Engineer: The target is bacterial ribosome-binding factor A: MSGHRAERVSDALRAVIAELLAREIKDPRVGMVTLTAVEMTPDLKHARVFFSCLGDDAAHERTLAGLRSARGFIKAQATRQLGLRFAPDITFVFDPSLERAERLAVLLREDDQAHQVNDARVGEPPTDVDAPLAIKPRD

The starting nanobody, numbered sequentially, is: QVQLQESGGGLVQAGGSLRLSCAASGNTSSIGNMGWYRQAPGKEREFVAGIRGGWTNYADSVKGRFTISRDNAKNTVYLQMNSLKPEDTAVYYCAAVGIFSAGGYWGQGTQVTVSS

In silico complex, binder last:
Amino acid sequence: MSGHRAERVSDALRAVIAELLAREIKDPRVGMVTLTAVEMTPDLKHARVFFSCLGDDAAHERTLAGLRSARGFIKAQATRQLGLRFAPDITFVFDPSLERAERLAVLLREDDQAHQVNDARVGEPPTDVDAPLAIKPRD
Amino acid sequence: QVQLQESGGGLVQAGGSLRLSCAASGNTSSIGNMGWYRQAPGKEREFVAGIRGGWTNYADSVKGRFTISRDNAKNTVYLQMNSLKPEDTAVYYCAAVGIFSAGGYWGQGTQVTVSS
Repeated sequence: MSGHRAERVSDALRAVIAELLAREIKDPRVGMVTLTAVEMTPDLKHARVFFSCLGDDAAHERTLAGLRSARGFIKAQATRQLGLRFAPDITFVFDPSLERAERLAVLLREDDQAHQVNDARVGEPPTDVDAPLAIKPRD
Repeated sequence: QVQLQESGGGLVQAGGSLRLSCAASGNTSSIGNMGWYRQAPGKEREFVAGIRGGWTNYADSVKGRFTISRDNAKNTVYLQMNSLKPEDTAVYYCAAVGIFSAGGYWGQGTQVTVSS
């Protein structure tokens, strides 16, 4: 039963923090960020908030610093909006998955182009090797 | 899925100006942050400017010269680039990240070349 409640609260906390990042947290150090996961303990006292962001290591460090600076605000808003009896202790954890997905997509496009050139006989050839791939894989 | 399309790149003399546009289409309601990155030959892609909930930030190298803005009704972000320098020569990429669960999205890029 506690695991079910912790899952529901984790989902709700993720939504609250995502909204705060989009609308309320104005620290210029917080860059191009997205949340990838929230994991709460069954007693609802601790949360790990996984985030990913675009940019280099310096951008990641700046974003982490900005999120940590906003931690008290985030805890207060989450406690109030979710009706929690106690503010959870929040730890921000960097998740490199956005960078890894981007690197893989680039490698796959390069491989597809090489494969396309070398295998022109294969049935119906892909027509979009050079088409814009504006959509990157999520996570 | 979200598609990003850049436009407005080109060749310009040092001291000149260009305005880049990036139109987003598809499932745009999931987009939280938008911005611009650039990649010069032989260099890694670097952050230029970002806009989040109406708040802007800039790389130090472009502060005071570049201005990012967003038209939410058109799902379009703009980069006004003034006082251009040869060092600004790069392919400029529009980028977007989702508010939640969506990954990052990139456009195909638009070339900006600043001649001395």

Analyst: Every structure and effect described here is a computed prediction rather than a measurement.

Engineer: What is the expected binding outcome of W55D in the binder's CDR2?

Analyst: Probably diminished binding, so the starting design remains the incumbent. The tryptophan rests against target K26, while the aspartate variant cannot be placed reliably. A negative charge apparently cannot replace the broad ring, even near a lysine.

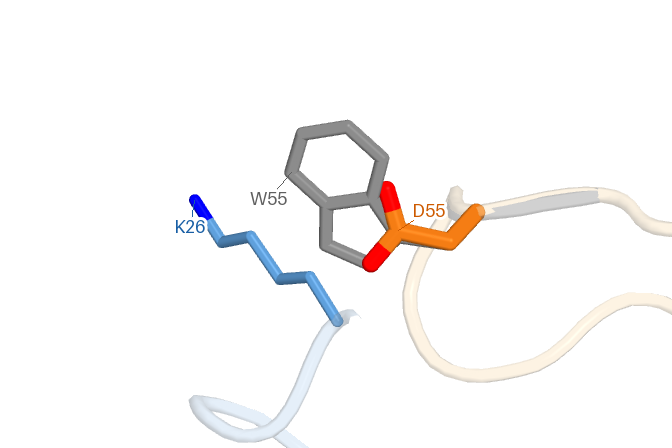
W55D overlaid on the earlier pose near target K26, with the old side chain gray, the new one orange and the target blue. In every panel, a dashed line is a polar contact in that particular model; the discussion ignores those that don't recur across predictions.

Engineer: Is binding lost with G104A in CDR3?

Analyst: No, a gain is predicted, and A104 is kept. Glycine grazes target L98, and alanine only brushes target L98 and E102. The benefit may be indirect: the binder shifts and, among other changes, its I99 gains a backbone hydrogen bond with target L35.

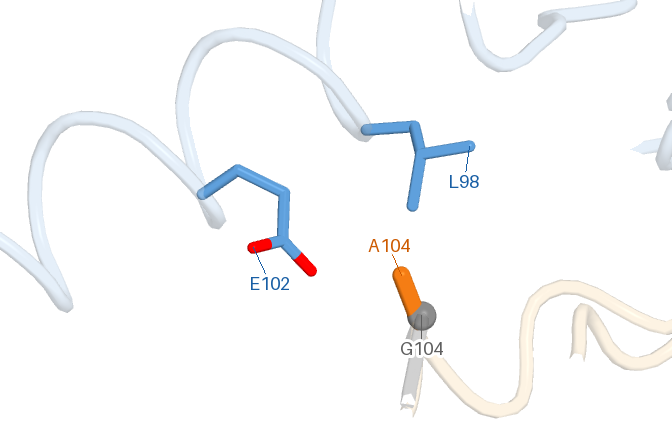
G104A near target L98 and E102, with the old binder overlaid on the new pose.

Engineer: Does the W55R variant lose affinity for the target?

Analyst: Yes, predicted affinity falls, so W55 stays. In the incumbent, it lies against target K26 and G31 and hydrogen-bonds to the D27 backbone. Arginine engages only K26, and the pose moves. With either charge faring worse, the ring's shape seems to matter.

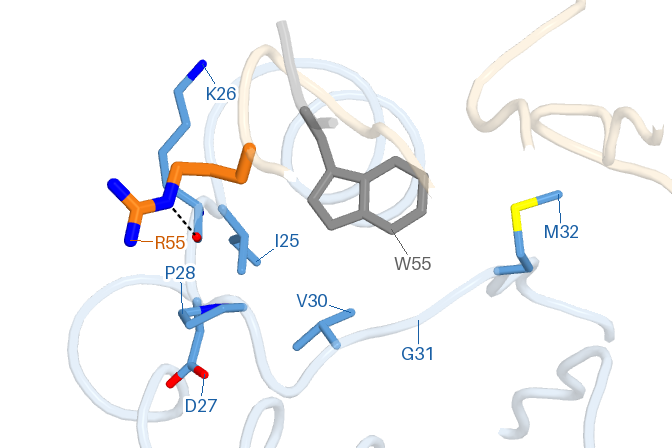
W55R beside target K26, D27 and G31.

Engineer: What should V97N in CDR3 do to binding?

Analyst: Probably little, and the incumbent stands. Valine contacts target M32, T34 and L54. In a shifted pose, asparagine keeps M32 and L54 and hydrogen-bonds to the M32 backbone, perhaps offsetting the binder's lost contacts with T34.

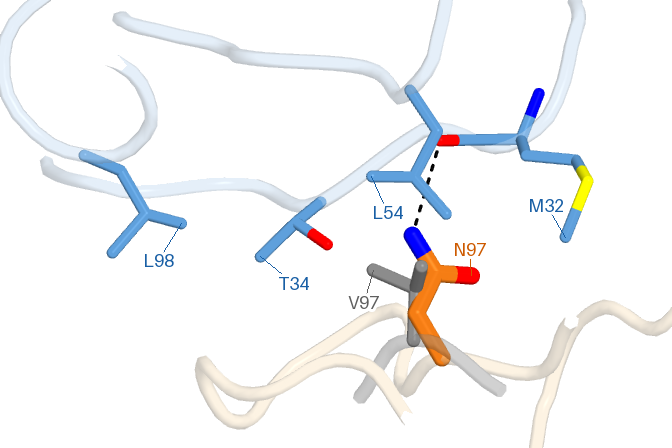
V97N among target M32, T34 and L54.

Engineer: Is binding lost with V97L?

Analyst: No, it is predicted to improve, making this the incumbent. Leucine gives up target L54 but keeps M32 and T34 and reaches V33 and L98. The longer nonpolar side chain probably fills this patch better. Binder W106 also gains a hydrogen bond to target E102.

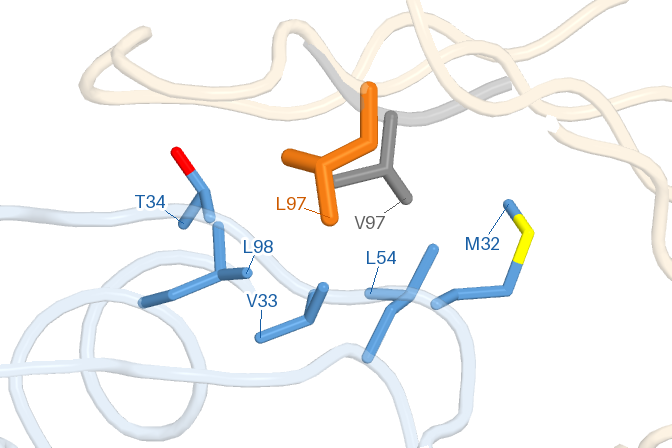
V97L among target M32, V33, T34, L54 and L98.

Engineer: Does I99Q in CDR3 cost affinity?

Analyst: Yes, modelled affinity drops, and the substitution is discarded. Isoleucine sits against A18 on a target helix while its backbone bonds to target T34 and L35. Glutamine only skims these residues in an altered pose, suggesting that a nonpolar side chain holds the loop in place.

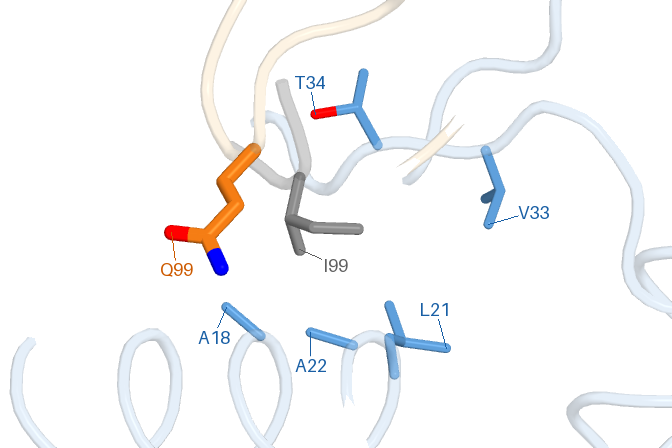
I99Q near target A18, A22 and T34.

Engineer: What is expected from N33L in CDR1 together with S101E in CDR3?

Analyst: Probably much weaker binding, so neither is kept. Binder N33 touches target M32 and hydrogen-bonds to the V33 backbone, while binder S101 bonds through its backbone to target T34. The variant has no dependable pose. Leucine lacks a hydrogen-bonding side chain and glutamate adds charge, but their effects cannot be separated.

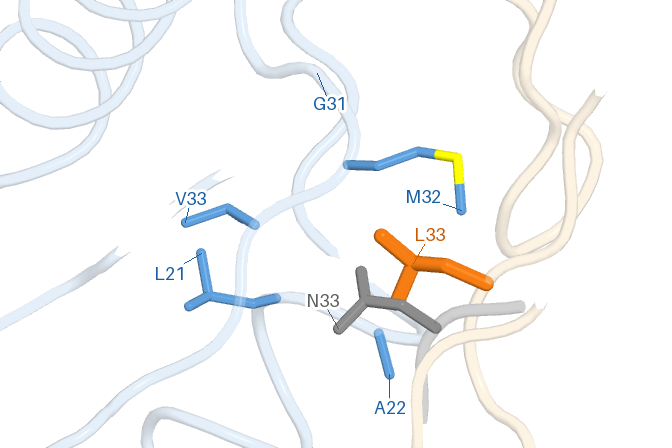
N33L near target G31, M32 and V33.

Engineer: Is binding lost with G54I in CDR2?

Analyst: No, it is predicted to be preserved, and the incumbent stays. Glycine hardly reaches target K26, whereas isoleucine forms a backbone hydrogen bond with target A22. Binder R52 swaps partners and binder N57 loses its bond to target P28, so the changes may cancel.

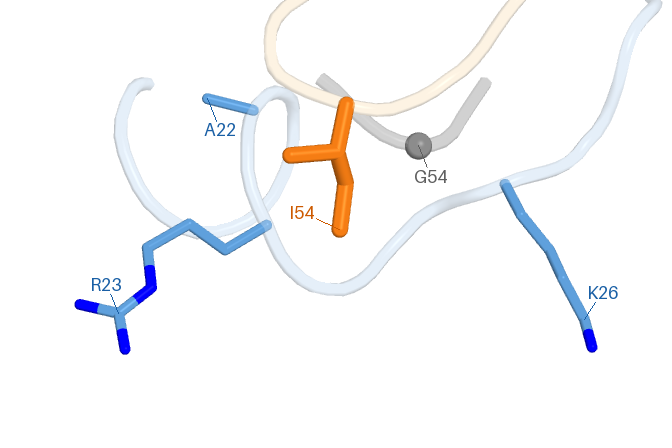
G54I beside target A22, R23 and K26.

Engineer: Does the G35S variant, in CDR1, lose affinity?

Analyst: Yes, a large loss is predicted, so glycine stays. It only grazes target M32, while serine presses against it. The binder shifts, and its framework Y37 loses a hydrogen bond to the target L54 backbone. Even a small side chain may crowd M32.

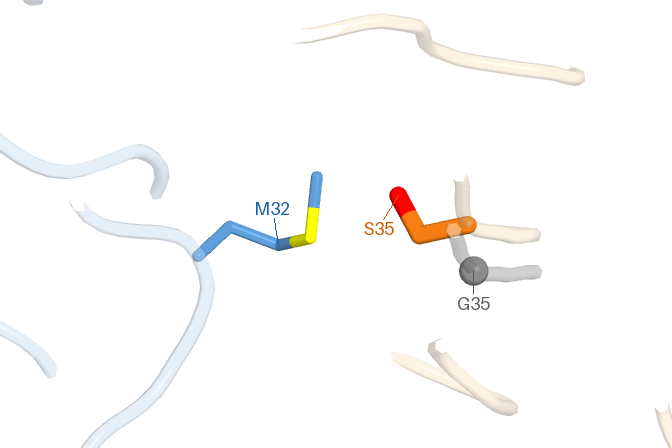
G35S beside target M32.

Engineer: What is the expected outcome of N33G alone?

Analyst: Probably diminished binding, so N33 is retained. Glycine loses the hydrogen bond to the target V33 backbone and most contact with M32. New bonds elsewhere in the shifted pose apparently fail to compensate, which suggests the asparagine matters in itself.

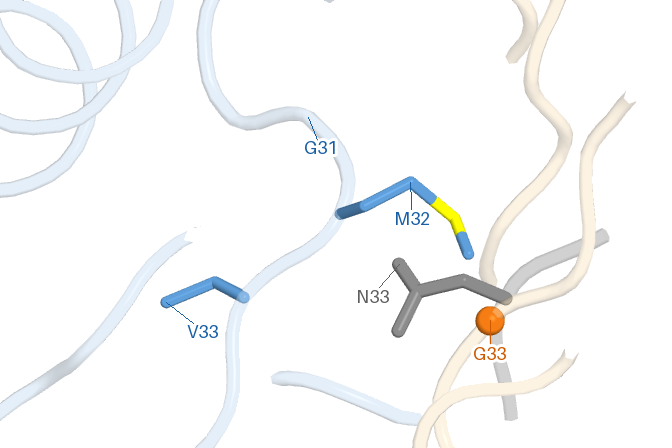
N33G near target G31, M32 and V33.

Engineer: Is binding lost with I99L and F100L together in CDR3?

Analyst: No, predicted binding improves, and both carry forward. Binder L99 keeps isoleucine's backbone bonds and its contact with target A18, adding target L21, A22 and V33. Binder L100 lies against target R14 and A18, as phenylalanine does, and adds a bond from its backbone to R14. A closer fit along the helix is plausible, though neither substitution can be credited alone.

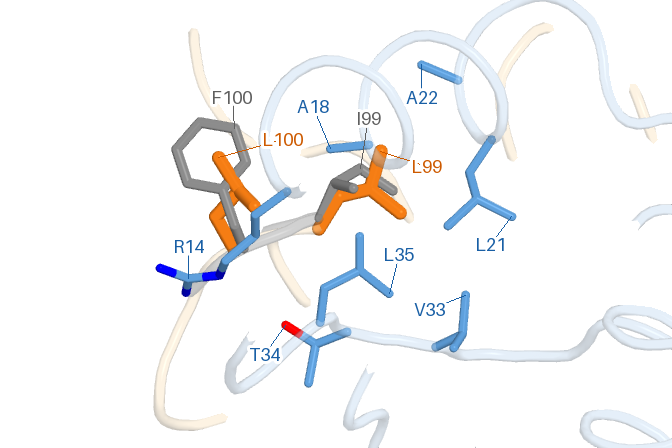
I99L and F100L near target R14, A18, L21, A22 and V33.

Engineer: How is L97M expected to affect binding?

Analyst: It is probably unchanged, so leucine stays. Despite a shift in pose, methionine keeps target M32, V33, T34 and L98 and adds L54. Either long nonpolar side chain seems to serve.

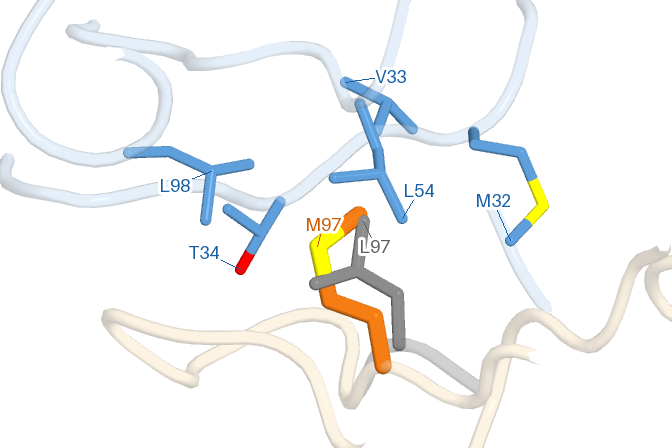
L97M among target M32, V33, T34, L54 and L98.

Engineer: Does binding suffer with L99N?

Analyst: Yes, it is predicted to decline, and L99 remains. Asparagine gives up leucine's helix contacts and backbone bonds, scarcely meeting target T34. The binder moves, and its N33 and Y37 come away from target M32. As with glutamine, a polar amide seems ill suited to this nonpolar patch.

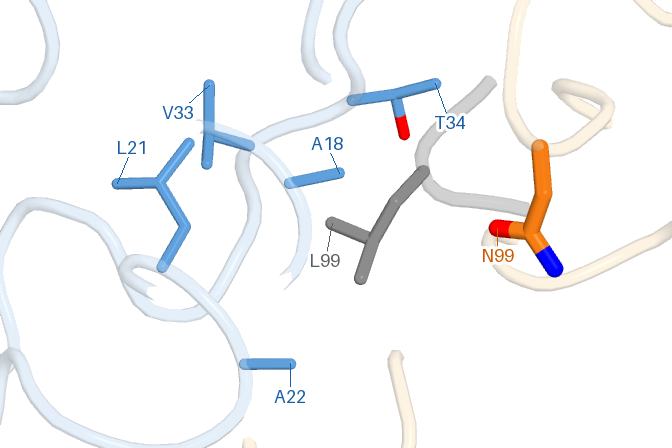
L99N near target A18, L21, A22, V33 and T34.

Engineer: Does the variant with R52F in CDR2 and G98P in CDR3 lose affinity?

Analyst: Yes, computed affinity falls sharply, and both are dropped. Binder R52 hydrogen-bonds to the backbone of target L21, V30 and G31, and the binder's G98 backbone bonds to target T34. No trustworthy pose emerges for the variant. Phenylalanine cannot donate arginine's bonds, and proline constrains the backbone and removes its amide hydrogen, so either could be responsible.

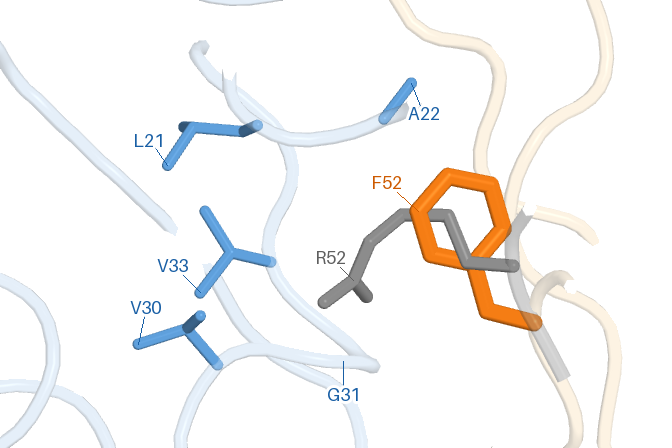
R52F near target L21, V30 and G31.

Engineer: What is the expected binding outcome of S101G?

Analyst: Probably no change, leaving the incumbent in place. Glycine keeps serine's backbone bond to target T34 and adds one with L35. This position appears to work through its main chain.

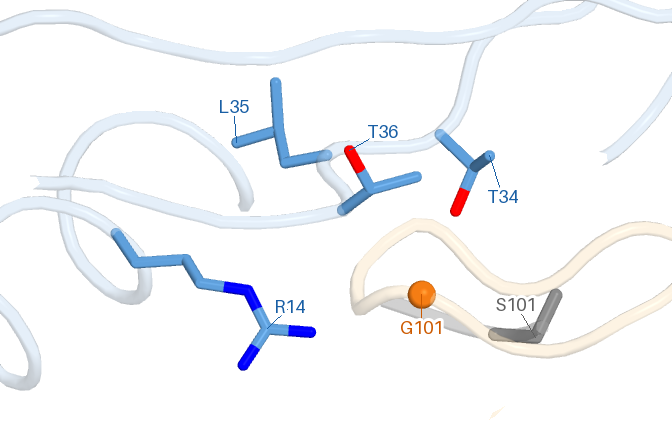
S101G near target R14, T34 and L35.

Engineer: Is binding lost with R52K?

Analyst: Yes, predicted binding declines steeply, so arginine stays. The pose shifts, and lysine keeps the bond to the target V30 backbone but loses L21 and G31. Since the charge is unchanged, the likely requirement is arginine's flat, branched tip, which can bridge backbone carbonyls.

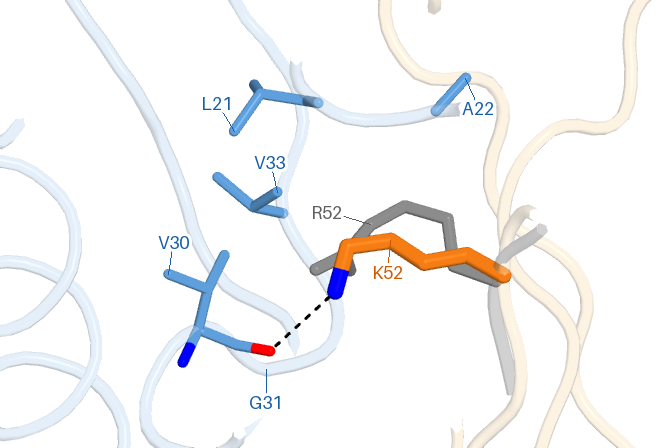
R52K near target L21, V30 and G31.

Engineer: Which design is best overall?

Analyst: The one carrying V97L, I99L, F100L and G104A. It has a confidently modelled interface and is predicted to bind far better than the start: QVQLQESGGGLVQAGGSLRLSCAASGNTSSIGNMGWYRQAPGKEREFVAGIRGGWTNYADSVKGRFTISRDNAKNTVYLQMNSLKPEDTAVYYCAALGLLSAGAYWGQGTQVTVSS

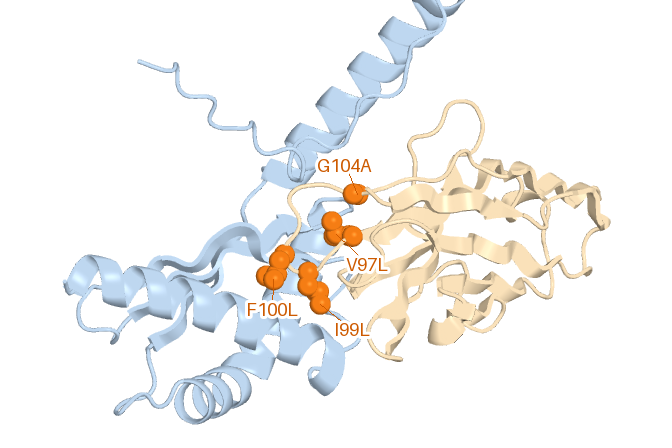
The final complex, with the target pale blue, the binder pale orange and the side chains changed by V97L, I99L, F100L and G104A as orange spheres.

Engineer: What does this target want from a binder?

Analyst: The predictions favor nonpolar packing combined with hydrogen bonds to the target's backbone. In the binder's CDR3, that means leucine or methionine at 97, the leucine pair at 99 and 100 against the target helix, and alanine over glycine at 104. The main chain of binder 98, 99 and 101 holds the target strand at T34 and L35.

Elsewhere on the binder, they favor arginine at 52 and asparagine at 33 for bonding to the target backbone, and tryptophan at 55 against target K26. Framework Y37 and W106 cover target L54, though no variant tests them.

They disfavor polar amides at binder 99, charged residues at 55, lysine in place of arginine at 52, and added bulk at 35, where glycine seems to leave room for target M32.